# Mutating a minibinder against a Homburgvirus crossover junction endodeoxyribonuclease

The starting design was an 83-residue helical minibinder that laid its first two helices against a crossover junction endodeoxyribonuclease from Homburgvirus.

Target sequence: MIIVGIDLSSVKTGVAIVERDAYGNCNLIETRIIITHSTWDIGRRLDVFEKAMLAIWEEFQPDIIVREGGFVHGNRATKILYKFYGVLDHLYYEFRNGEKKMNVYMPKAVKKAVTGNGNSSKQQVADALPRWIHMDNPLEYSDDETDAIAVALTFLKDIEELRSLSTRTE

Starting design: MDKEKQKLVNNMSRQVGAQLRRDKPSELAFAMMKMTMRENFDAEQRAALRGKLLEIKEEYRKAGKLTPEIRQILDELLEVLDQ

Binder helix 1 ran along the target's strand at E30 to I35 and reached its Y141 and E145. The following loop approached target E59, while helix 2 covered target W40 and the helical surface from R44 to A55.

All structures and outcomes here were computed, and none was measured. Each step mutated the best design so far, called the reference, and was compared with it.

## Step 1: L8F, A18K and A29D

In helix 1, binder L8 rested on target K12, I33 and I35, and A18 on target E30. A29, in helix 2, had no steady partner.

Predicted binding strength was far lower than for the reference. No reliable pose emerged, so the new contacts were unknown. Phenylalanine may have crowded the leucine's site, but the three effects could not be separated.

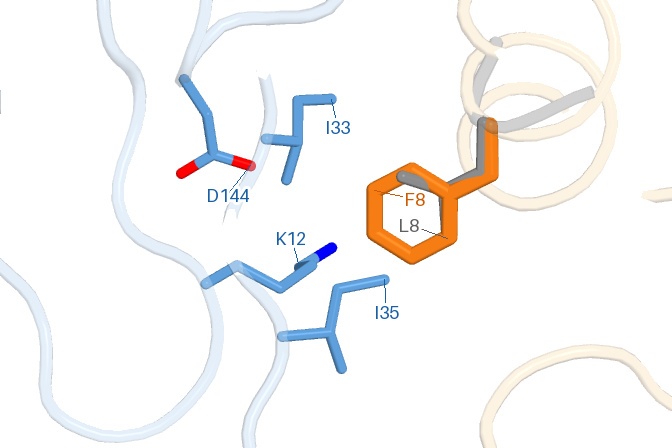
L8F overlaid on the reference pose, with the old side chain gray, the new one orange, and target K12, I33, I35 and D144 blue. Only one of the repeated predictions is pictured each time, with dashes for its possible hydrogen bonds; the text counts only contacts that most of the models share.

## Step 2: R14A

Binder R14, in helix 1, lay against target Y141 and formed a salt bridge with target E145.

With alanine swapped in, the design ended up a far weaker predicted binder and could not be placed with confidence. Alanine has neither arginine's reach nor its charge, so this single mutation probably removed an anchor.

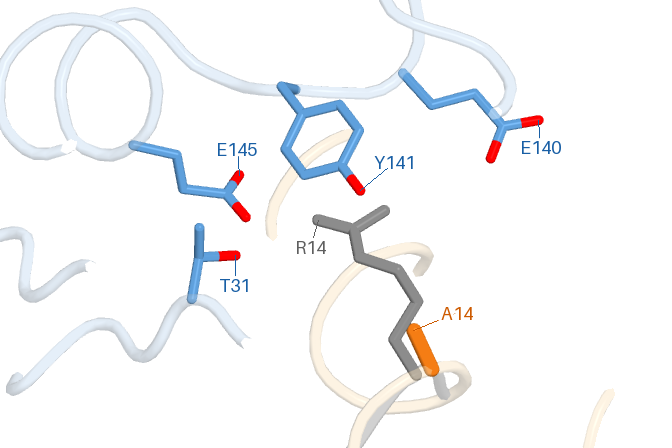
R14A overlaid on the reference pose, near target Y141 and E145.

## Step 3: A18G

Binder A18 set its methyl group against target E30.

The computed outcome was flat for binding, and the reference stayed. Glycine only grazed E30, suggesting that this small contact had contributed little.

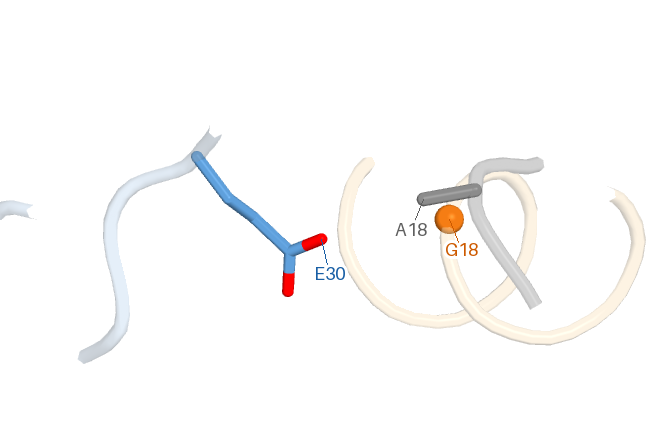
A18G beside target E30.

## Step 4: K7E, A29I and N40L

Binder K7, in helix 1, touched target Y141 and S142 and hydrogen-bonded to the Y141 backbone. In helix 2, A29 lacked a steady contact and N40 met target I35 and H37.

Modelled binding seemed weaker than for the reference. E7 kept only S142, I29 brushed the target, and L40 added target W40 as binder E39 lost it. The missing hydrogen bond and a new negative charge near an acidic stretch of the target were plausible costs, though neither was isolated.

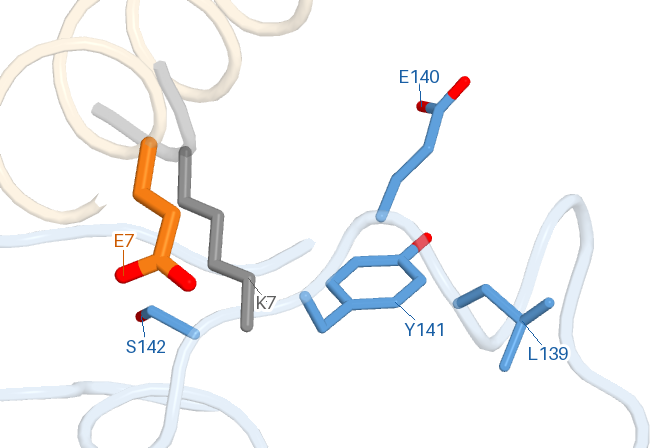
K7E beside target L139, E140, Y141 and S142.

## Step 5: N10M, R14I and Q19E

Along binder helix 1, N10 grazed target E140, R14 held target Y141 and E145, and Q19 hydrogen-bonded to target E59.

These swaps left a far weaker predicted binder with no dependable pose. Judging from step 2, losing the arginine may have been enough, and E19 might also have repelled E59.

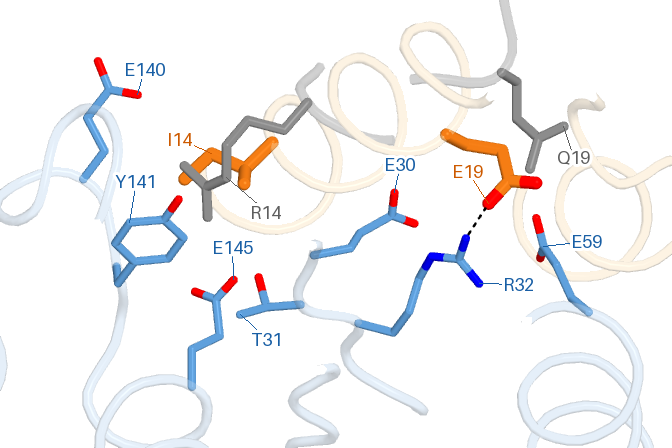
R14I and Q19E with target residues including E59, Y141 and E145.

## Step 6: N10H, N11D and E39D

Binder N10 skimmed target E140. Its neighbor N11 hydrogen-bonded to the target's T31 backbone and its T31 and E145 side chains, and touched I33. E39, in helix 2, leaned on target W40 and paired with target R44.

The computed outcome was strongly negative for binding, and the pose was uncertain. One suspect was D11, since aspartate lacks asparagine's hydrogen-bond donor and would face the like charge of E145.

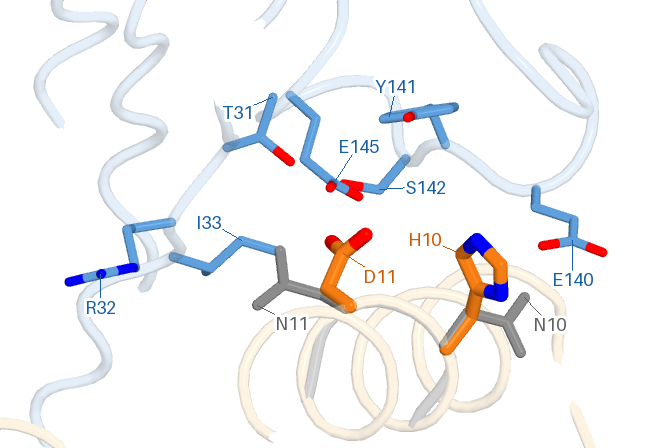
N11D and N10H overlaid on the reference pose, near target T31, E140 and E145.

## Step 7: L8H, N10G and E39L

Binder L8 sat on target K12, I33 and I35, N10 just reached target E140, and E39 engaged target W40 and R44.

Predicted binding fell far below the reference, leaving no trustworthy pose to inspect. Possible causes included a polar histidine on a hydrophobic patch, a helix-loosening glycine and the removal of the charge facing R44.

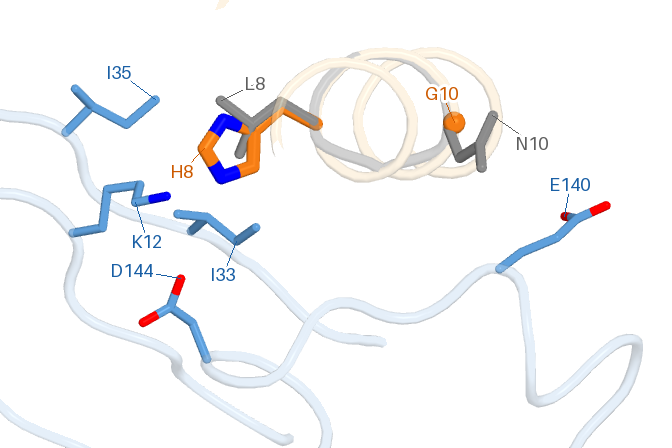
L8H and N10G overlaid on the reference pose, near target I33, I35 and E140.

## Step 8: N10Y, R14A and T36S

Binder R14 bridged to target E145 and lay on Y141. N10 and helix 2's T36 lightly touched target E140 and I35, respectively.

The variant ended up a far weaker binder in the prediction, with no settled placement. R14A had done as much alone, so this step revealed little about its companions.

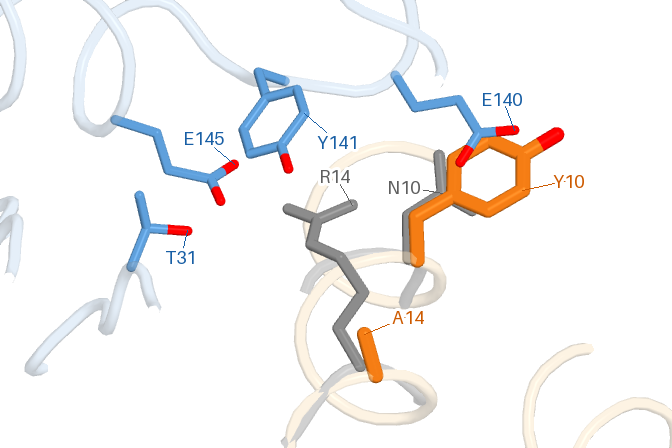
R14A and N10Y overlaid on the reference pose, near target E140, Y141 and E145.

## Step 9: T36S, N40D and L77A

Binder T36 brushed target I35, and N40 rested on target I35 and H37. L77, in helix 4, made no lasting target contact.

Against the reference, the computed result was a large loss of binding, without a reliable pose. Holding a charged aspartate against hydrophobic I35 may have been costly, but it was never tested alone.

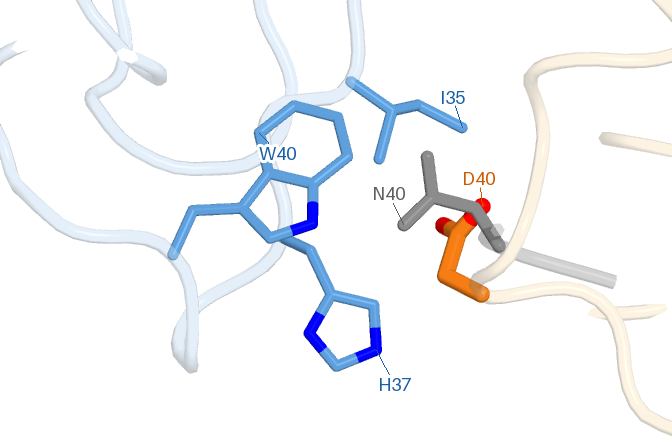
N40D overlaid on the reference pose, near target I35, H37 and W40.

## Step 10: F30L

Binder F30 lay in helix 2 without steadily touching the target.

Predicted binding strength was higher, and this variant replaced the starting design as the reference. Leucine had no steady partner either, so contacts did not explain the gain. The smaller side chain might have adjusted the binder's own packing.

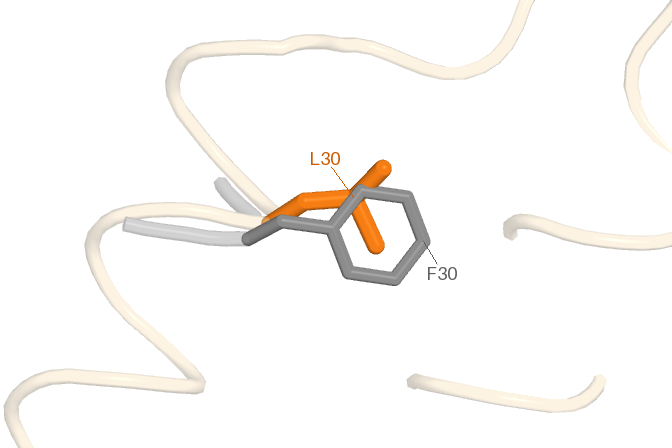
F30L, with no target residue close enough to draw.

## Step 11: D23E, L28K and E39D

Binder D23, in the loop, had no regular target contact. In helix 2, L28 rested on target A55, and E39 met target W40 and R44.

The swaps produced a stronger predicted binder, and all three were carried forward. K28 formed a salt bridge with target E58, D39 kept both partners, and E23 remained unengaged. Binder S26 now touched target E59 and N40 hydrogen-bonded to target H37, while K7 lost its backbone hydrogen bond. The new charge pair was a plausible contributor, though not isolated.

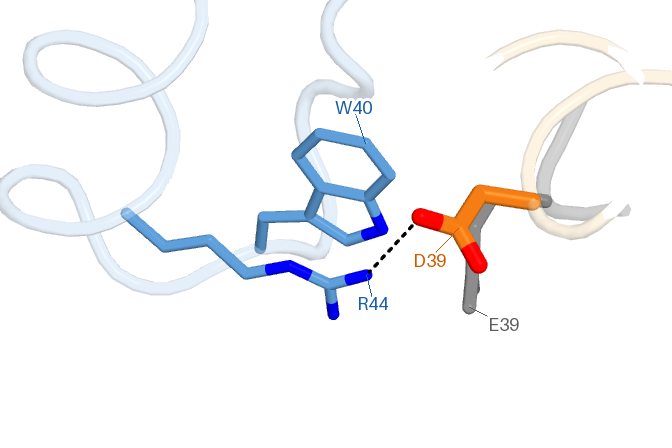
E39D beside target W40 and R44.

## Step 12: Q19Y, E55K and L77A

Binder Q19 hydrogen-bonded to target E59. Neither E55, in helix 3, nor L77 steadily contacted the target.

Computed binding was about unchanged, so the reference stood. None of the new side chains found a steady partner. Binder Q15 lost a hydrogen bond to target R32 and R22 its packing against E59, while K28 gained target A55. Either these losses mattered little or something offset them.

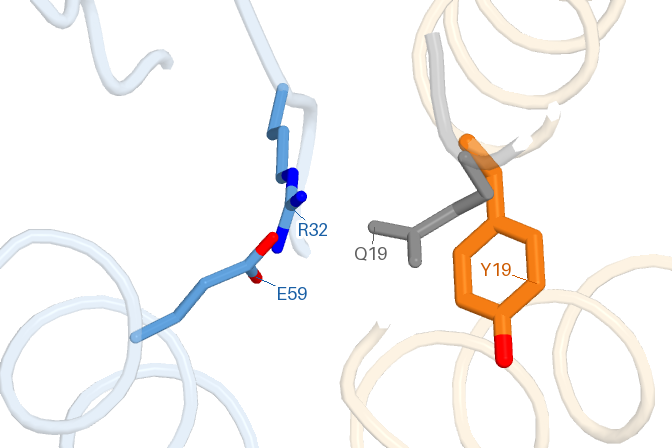
Q19Y near target R32 and E59.

## Step 13: N10R, N11H and Q19K

In this reference, binder N10 rested on target E140, N11 hydrogen-bonded to target T31 and E145, and Q19 to target E59.

Modelled binding strength seemed far lower. R10 and K19 made salt bridges with E140 and E59, although K19 also approached the positive target R32. H11 kept a bond to E145 but lost both to T31, and binder L8 came away from target K12 and I33. The bulkier histidine probably disturbed a close fit, consistent with the suspicion raised in step 6.

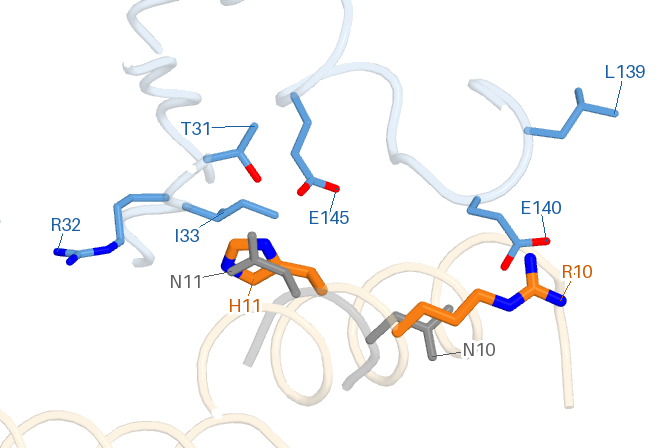
N11H and N10R near target T31, I33, E140 and E145.

## Step 14: N10F, E55K and L77A

Binder N10 lay against target E140, whereas E55 and L77 were outside the steady interface.

With these mutations the design became a stronger predicted binder and the new reference. F10 stayed on E140, binder K7 joined it there, and K55 and A77 had no steady partners. The ring's broad surface may have helped, since the other two mutations had brought no net gain in step 12, although Q19Y could have masked one.

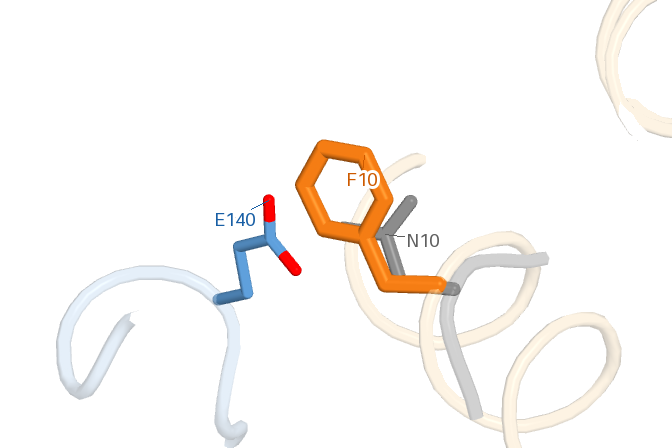
N10F beside target E140.

## Step 15: F10R

Binder F10 laid its ring against target E140.

The computed outcome was negative for binding, and phenylalanine was retained. R10 formed a salt bridge with E140, binder K7 traded E140 for the target's Y141 backbone, and R22 lost its packing against target E59. An exposed salt bridge competes with water, and this one apparently offered less than the ring had.

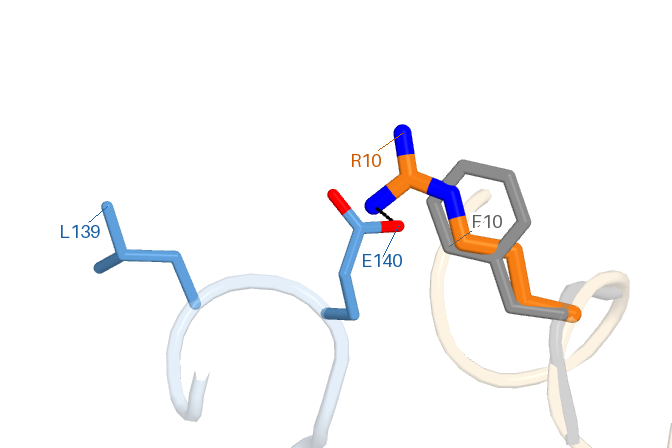
F10R beside target L139 and E140.

## Step 16: F10N, M32F and D39E

Binder F10 touched target E140. In helix 2, M32 sat on target A52, and D39 engaged target W40 and R44.

Predicted binding seemed level with the reference, which was kept. N10 only skimmed E140, F32 spread over target K51, A52 and A55, and E39 preserved both contacts. Wider packing at position 32 may have offset the loss at position 10.

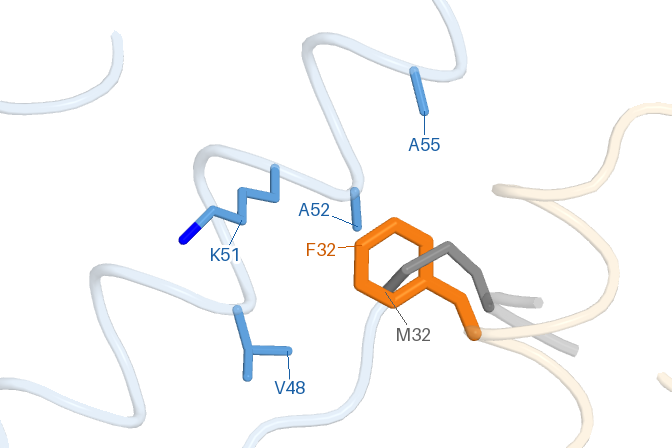
M32F beside target V48, K51, A52 and A55.

## What the target wanted from a binder

The best design came from step 14 and was predicted to bind far better than the start. It carried N10F, D23E, L28K, F30L, E39D, E55K and L77A.

Final design: MDKEKQKLVFNMSRQVGAQLRREKPSEKALAMMKMTMRDNFDAEQRAALRGKLLKIKEEYRKAGKLTPEIRQILDEALEVLDQ

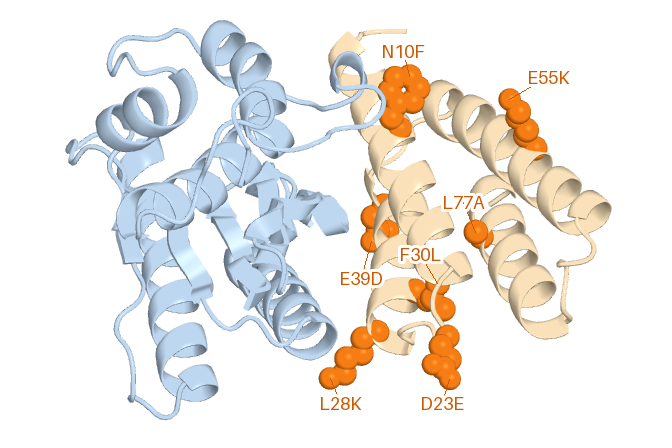
The final complex, with the target pale blue, the binder pale orange and side chains that differ from the start as orange spheres.

On binder helix 1, the predictions most clearly favored arginine at 14, against target Y141 and E145. Evidence from combined mutations also supported asparagine at 11 for hydrogen bonds to target T31 and E145, and leucine at 8 on target I33 and I35. At 10, phenylalanine did better than arginine against target E140, while 18 tolerated glycine.

On helix 2, the predictions favored leucine over phenylalanine at 30, for reasons the contacts did not show. The best-ranked designs also had lysine at 28 facing target E58, a hydrophobic residue at 32 over target A52, either acidic residue at 39 facing target R44, and asparagine at 40 beside target H37.

The predictions argued against removing R14 and, less directly, against replacing N11 or L8 or placing acids at 7 or 40. They also warned against trading well-fitted packing or hydrogen bonds for extra salt bridges.